Substitutions in a nanobody against Replication protein A 14 kDa subunit

The target, Replication protein A 14 kDa subunit from Collembola: MSTEGVARQRVNGALMNQYHGKPICVLGYILKADGGTSFQVKSSDGAQINVRLKQPISEPLSGLVEVYGIGQGKNLVLADGYTTFAEEVSAKFDIVTYNEYVKLINTTDEDNPWKLRT

The starting nanobody: QVQLVESGGGLVQAGGSLRLSCAASGNIPSIAYAGWYRQTPGSQRELVATINSDGNYGAGNTNYVDSVKGRFTISGDNAKNTVYLQMSSLKPEDTAVYYCNLFIWLRDPYSLKHYWGQGTQVTVSS

Co-folded model of the target and the binder:
Amino acid sequence: MSTEGVARQRVNGALMNQYHGKPICVLGYILKADGGTSFQVKSSDGAQINVRLKQPISEPLSGLVEVYGIGQGKNLVLADGYTTFAEEVSAKFDIVTYNEYVKLINTTDEDNPWKLRT
Amino acid sequence: QVQLVESGGGLVQAGGSLRLSCAASGNIPSIAYAGWYRQTPGSQRELVATINSDGNYGAGNTNYVDSVKGRFTISGDNAKNTVYLQMSSLKPEDTAVYYCNLFIWLRDPYSLKHYWGQGTQVTVSS
């Protein structure tokens, strides 16, 4: 699962531009796969993220996916890999809790969502 | 099922020290994120300190609210599934109920779960 020697930050769509050119991990649900070298993911905050692979997709893609790569602007990942999950895992995954976690691990004191909510 | 138990609170004189512990019971593979929050009656729960562990508290990224920087230290012990808040140079305004907040990765099934502790009272007398 994890890649040795490469630190990757978990991000959602809102955080993408902040991580332009940096190694990231985006977790979400497959929206569209065209059978070539690209597919779309609905990230944990609902944004549509385009994923570009170096090699053609070799398997059917549906459900939950975890994408590893370099962020490009607000909505593209130049992917070096991904992980898929069984249908039952995808259906039960609590994406709302995951998105809260993503926000918390990317919070600075000035952007702390817990101060604004509590 | 995972349960959190905070301990280490109590009554202490201003200038004193306390060490809060938050132990996660159960079979947990890793703590992804931990935080300490505090709350006084009638107020919103305030973030105090966080540690983003990636499963390794020793290398974790920590953040503190300005009012506790230099006085409080958050840390973790993965072997004990426990997160700590070392509080030094305590002031009466630190008086509050302190809560720990954990996000935990489970492996079977793969999932991320969020837990709050029950709270522990810290009272700092002048």

The site centres on a target helix bearing Thr97, Tyr98, Tyr101, Leu104 and Ile105, with loop residues Arg10, Phe85, Phe93 and Trp114 and strand residue Glu66 around it. Nothing here is measured: all structures and binding effects are model predictions. Each mutant is built on and compared with the template, the best design so far. Numbering is sequential along each chain, not an antibody scheme.

1. Q: Which better describes the Y33W mutant: a stronger binder than the template, or a weaker one? A: A stronger one, by prediction. In CDR1, Trp33 lies against the target's Tyr101, Leu104 and Ile105, just as Tyr33 does. The larger ring probably covers this hydrophobic patch more fully. This mutant becomes the template.

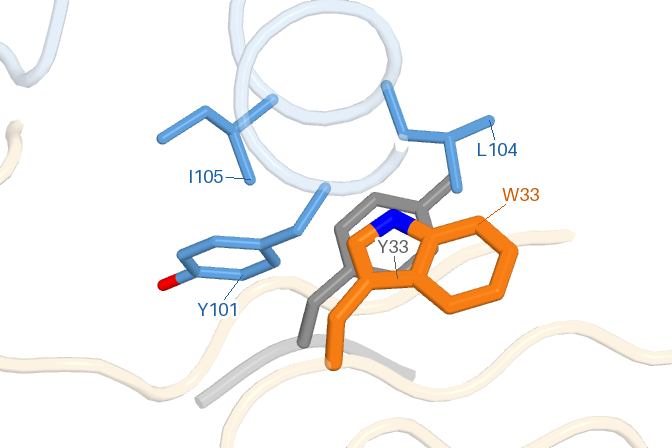
Y33W beside the target's Tyr101, Leu104 and Ile105, with the old side chain gray, the new one orange and target residues blue. Throughout, dashed lines are the polar contacts of just the one model drawn; the description keeps to bonds found in a majority of the models.

2. Q: With S30G and Y110G, does the nanobody still hold onto the target as well? A: No, it is predicted to hold on far less well. Ser30 in CDR1 has no lasting contact, whereas Tyr110 in CDR3 hydrogen-bonds to the target's Glu66 and rests on Phe85 and Phe93. The mutant cannot be placed reliably, plausibly because that ring is gone, though this pair cannot separate the causes.

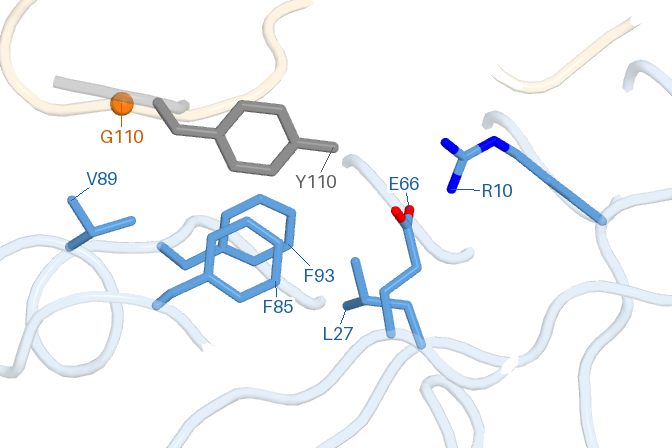
Y110G with the target's Glu66, Phe85 and Phe93.

3. Q: Do W33Y and L112F together enhance binding? A: No, they reduce predicted binding. Position 33 reverts to the less favored tyrosine. In CDR3, Phe112 keeps leucine's contacts with the target's Thr97, Tyr98 and Tyr101 and adds Phe93. However, the pose moves, and the binder's Tyr110 loses Glu66 and Phe93. The reversion obscures what L112F does alone.

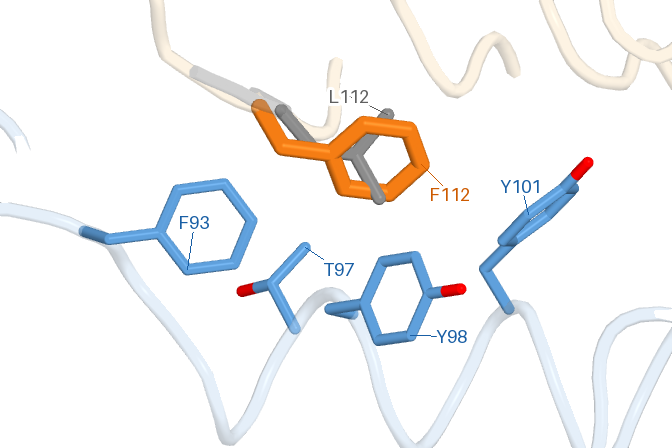
L112F with the target's Phe93, Thr97, Tyr98 and Tyr101.

4. Q: Would Y110D strengthen the nanobody's grip? A: No, the modelled grip weakens sharply. No dependable pose emerges. Aspartate probably cannot replace tyrosine's ring against the target's Phe85 and Phe93, and its negative charge may be repelled by Glu66.

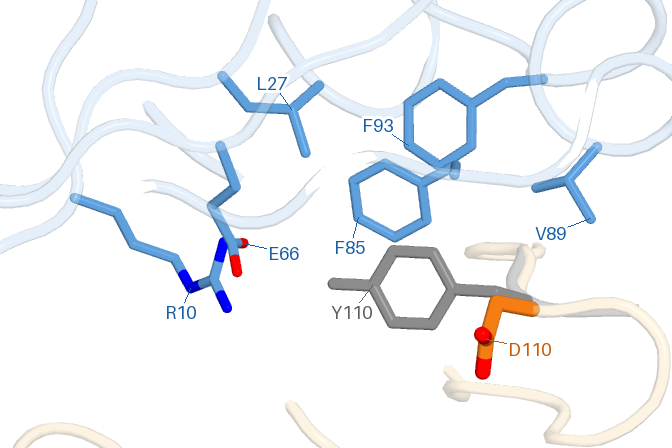
Y110D near the target's Glu66, Phe85 and Phe93.

5. Q: What happens to binding with F103L and Y110F? A: It is predicted to fall steeply. The template's Phe103, in CDR3, lies along the target's Thr97, Glu100, Tyr101 and Leu104. Leucine shrinks that side chain, while Phe110 lacks the hydroxyl that bonds to Glu66. The mutant's placement is uncertain, and either loss, or both, could be responsible.

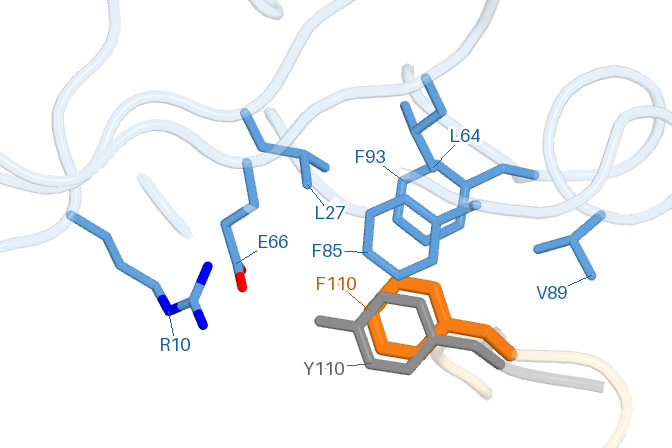
Y110F amid the target's Glu66, Phe85 and Phe93.

6. Q: Is the W33E mutant a stronger binder than the template, or a weaker one? A: A much weaker one, in the model. Glu33 still reaches the target's Tyr101 and Ile105 but loses Leu104. A charged side chain appears ill suited to a nonpolar patch where tryptophan outperforms even tyrosine.

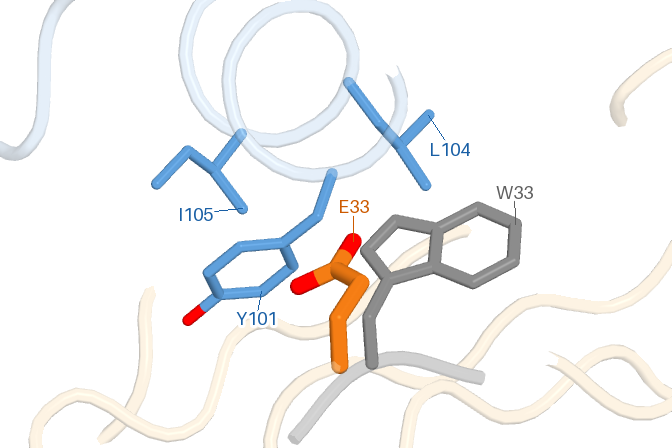
W33E against the target's Tyr101, Leu104 and Ile105.

7. Q: Does the Y110L mutant hold onto the target as well as the template? A: No, its computed hold is weaker. Leu110 keeps the target's Phe85 but gives up Phe93 and the hydrogen bond to Glu66. Hydrophobic bulk seems to replace the aromatic side chain only in part.

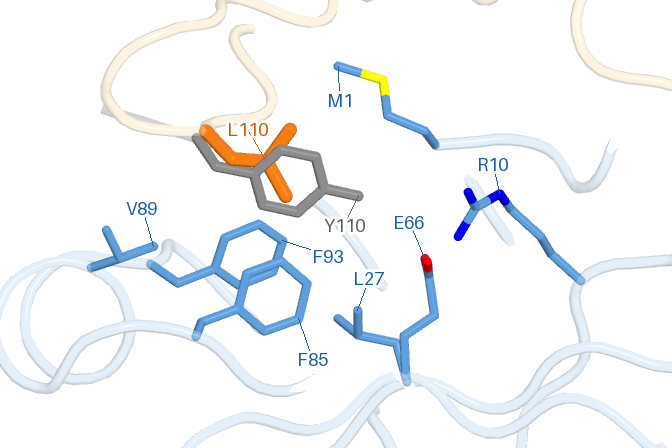
Y110L beside the target's Glu66, Phe85 and Phe93.

8. Q: Does Y110K enhance binding? A: No, it greatly reduces predicted binding. Lysine could in principle pair with the target's Glu66, but the model finds no convincing pose. A flexible, charged chain is presumably a poor stand-in for a ring against Phe85 and Phe93.

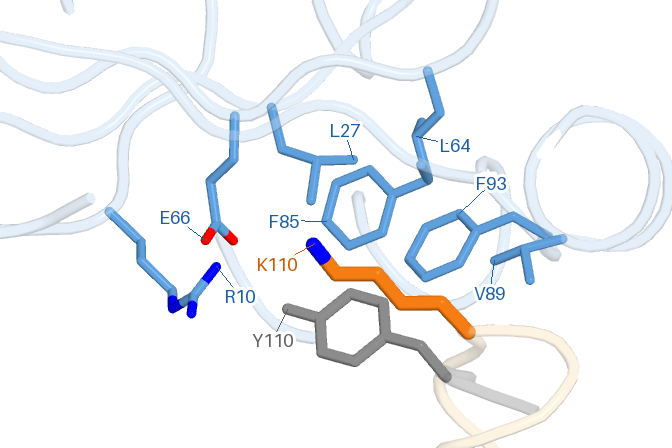
Y110K laid onto the template's pose, near the target's Glu66, Phe85 and Phe93.

9. Q: Would Y110G alone strengthen the grip? A: No, it is expected to weaken the grip severely. Tyrosine's contacts vanish, and Gly110 only grazes the target's Val89 and Phe93. A new salt bridge from the binder's Lys113 to the target's Asp94 does not compensate. Y110G is thus enough to account for the decline of mutant 2.

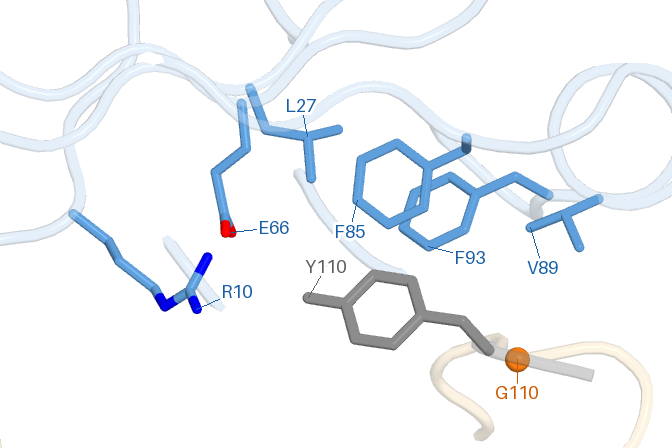
Y110G with the target's Glu66, Phe85, Val89 and Phe93.

10. Q: What happens to binding with Y57H and S111F? A: It likely goes down. Neither tyrosine nor histidine at CDR2 position 57 has a lasting contact here. In CDR3, Ser111 just brushes the target's Phe93, while Phe111 presses against Lys92 and Phe93. The added contact does not explain the decline, and neither substitution is isolated.

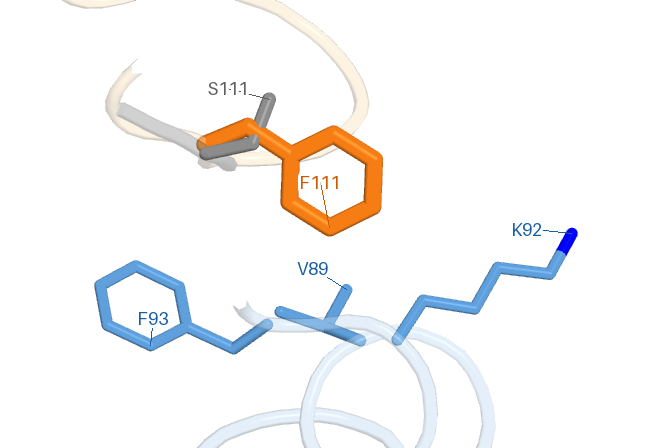
S111F beside the target's Val89, Lys92 and Phe93.

11. Q: Which describes the S111N mutant: a stronger binder or a weaker one? A: A stronger one, as computed. Where serine scarcely meets the target, Asn111 hydrogen-bonds to the backbone of its Lys92 and Asp94 and rests on Phe93. The amide seems well matched to this loop's exposed backbone. The binder's Lys113 also gains a salt bridge with Asp94. The template now carries Y33W and S111N.

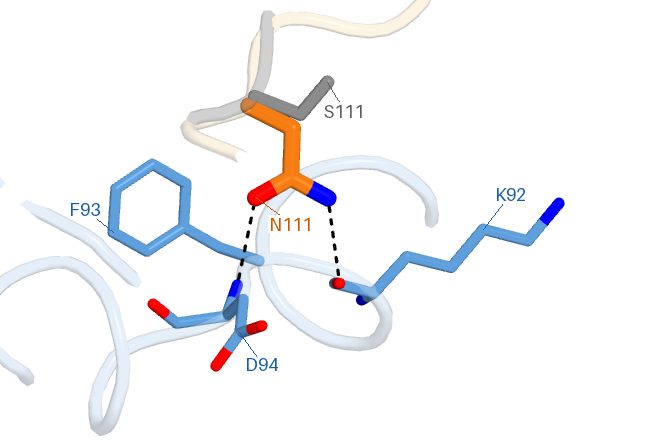
S111N with the target's Lys92, Phe93 and Asp94.

12. Q: With S53L and H114S, does the nanobody still hold on as well? A: Yes, and it is predicted to hold even better. CDR2 position 53 has no stable contact before or after, and CDR3 position 114 only skims the target's Thr97 either way. The pose adjusts, and the binder's Lys113 now also leans on the target's Asp94. The gain may be indirect and cannot be assigned to either substitution. Both join the template.

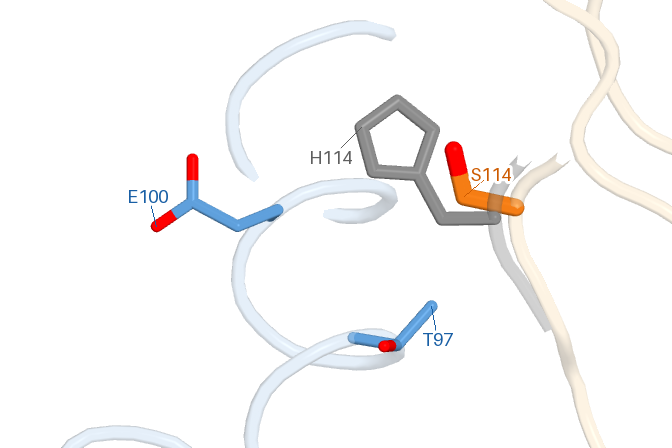
H114S near the target's Thr97 and Glu100.

13. Q: Do Y57V and N111Q enhance binding? A: No, they sharply reduce modelled binding. The template's Tyr57 now lies on the target's Arg8, Gln9, Arg10 and Cys25, and valine loses Cys25. Gln111 keeps the backbone hydrogen bonds and Phe93 contact and also presses on Asp94. The pose changes, parting the binder's Lys113 from Asp94 and its Tyr110 from the target's Val89. The smaller valine, the longer amide or both may be at fault.

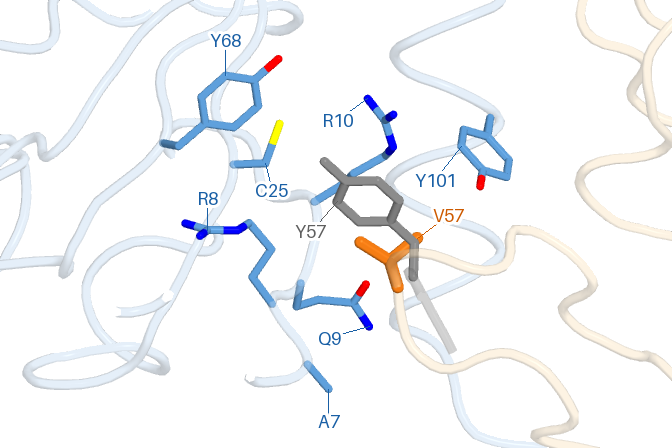
Y57V beside the target's Arg8, Gln9, Arg10 and Cys25.

14. Q: Would Y110F with K113G strengthen the grip? A: No, predicted binding stays roughly where it was. In this template Tyr110 no longer bonds to the target's Glu66, and phenylalanine preserves its contacts with Phe85, Val89 and Phe93. Gly113 gives up the Asp94 salt bridge and only grazes the target's Thr97, while the binder's Trp105 picks up the target's Tyr101. Hydroxyl and salt bridge both look dispensable here, although opposing effects could cancel. The template stays.

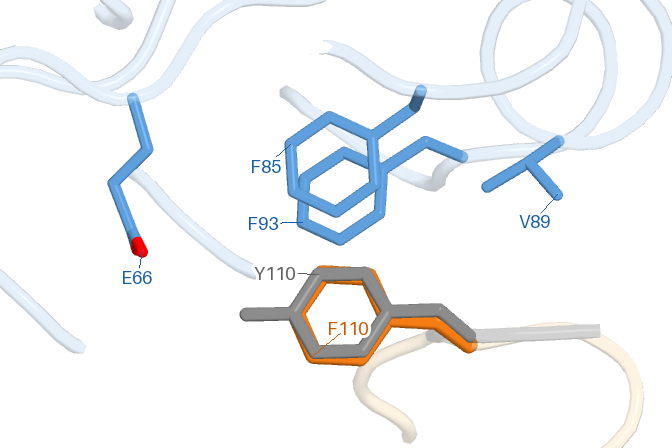
Y110F with the target's Glu66, Phe85, Val89 and Phe93.

15. Q: What happens to binding in the T50R mutant? A: It likely stays put. Thr50 in CDR2 rests on the target's Trp114. Arg50 instead hydrogen-bonds to the backbone of the target's Leu104 and Thr107 and lies against Thr107. The nanobody repositions, and its framework Asn63 bonds to the target's Asp109. The new polar contacts may merely offset the lost packing, and Thr50 is kept.

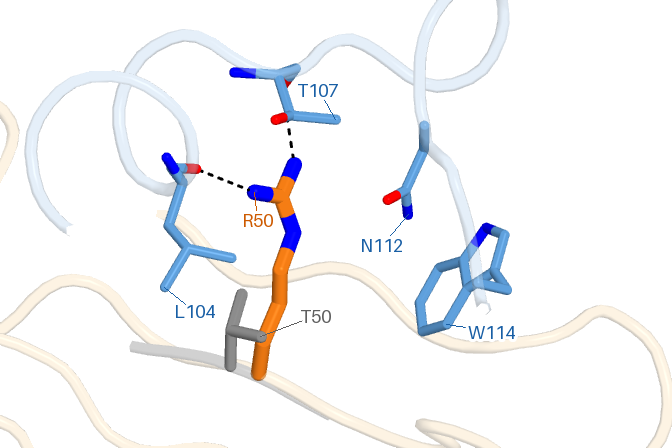
T50R among the target's Leu104, Thr107, Asn112 and Trp114.

The best design is mutant 12, carrying Y33W, S53L, S111N and H114S, with a confidently modelled interface and far better predicted binding than the start.

Its sequence: QVQLVESGGGLVQAGGSLRLSCAASGNIPSIAWAGWYRQTPGSQRELVATINLDGNYGAGNTNYVDSVKGRFTISGDNAKNTVYLQMSSLKPEDTAVYYCNLFIWLRDPYNLKSYWGQGTQVTVSS

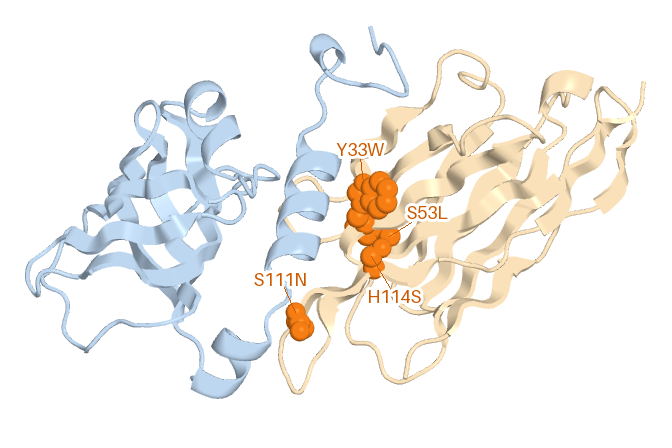
The final complex, with the target pale blue, the binder pale orange and side chains that differ from the start as orange spheres.

The predictions favor aromatic cover on the target's nonpolar patches. Binder position 33 does best with tryptophan over the target's Tyr101, Leu104 and Ile105. Position 110 wants a ring against Phe85, Val89 and Phe93: tyrosine, or perhaps phenylalanine once the Glu66 bond is absent. At position 111, asparagine suits the backbone of the target's Lys92 and Asp94. Leu53 and Ser114 are favored as a pair.

The binder's Phe103, Trp105 and Leu112 line the target helix, Tyr57 covers the stretch from Arg8 to Arg10, and Asp54 forms a salt bridge with Arg10, though none is tested alone. The predictions argue against glutamate at binder position 33, against glycine, leucine or a charge at 110, and against assuming that an extra contact means a better design.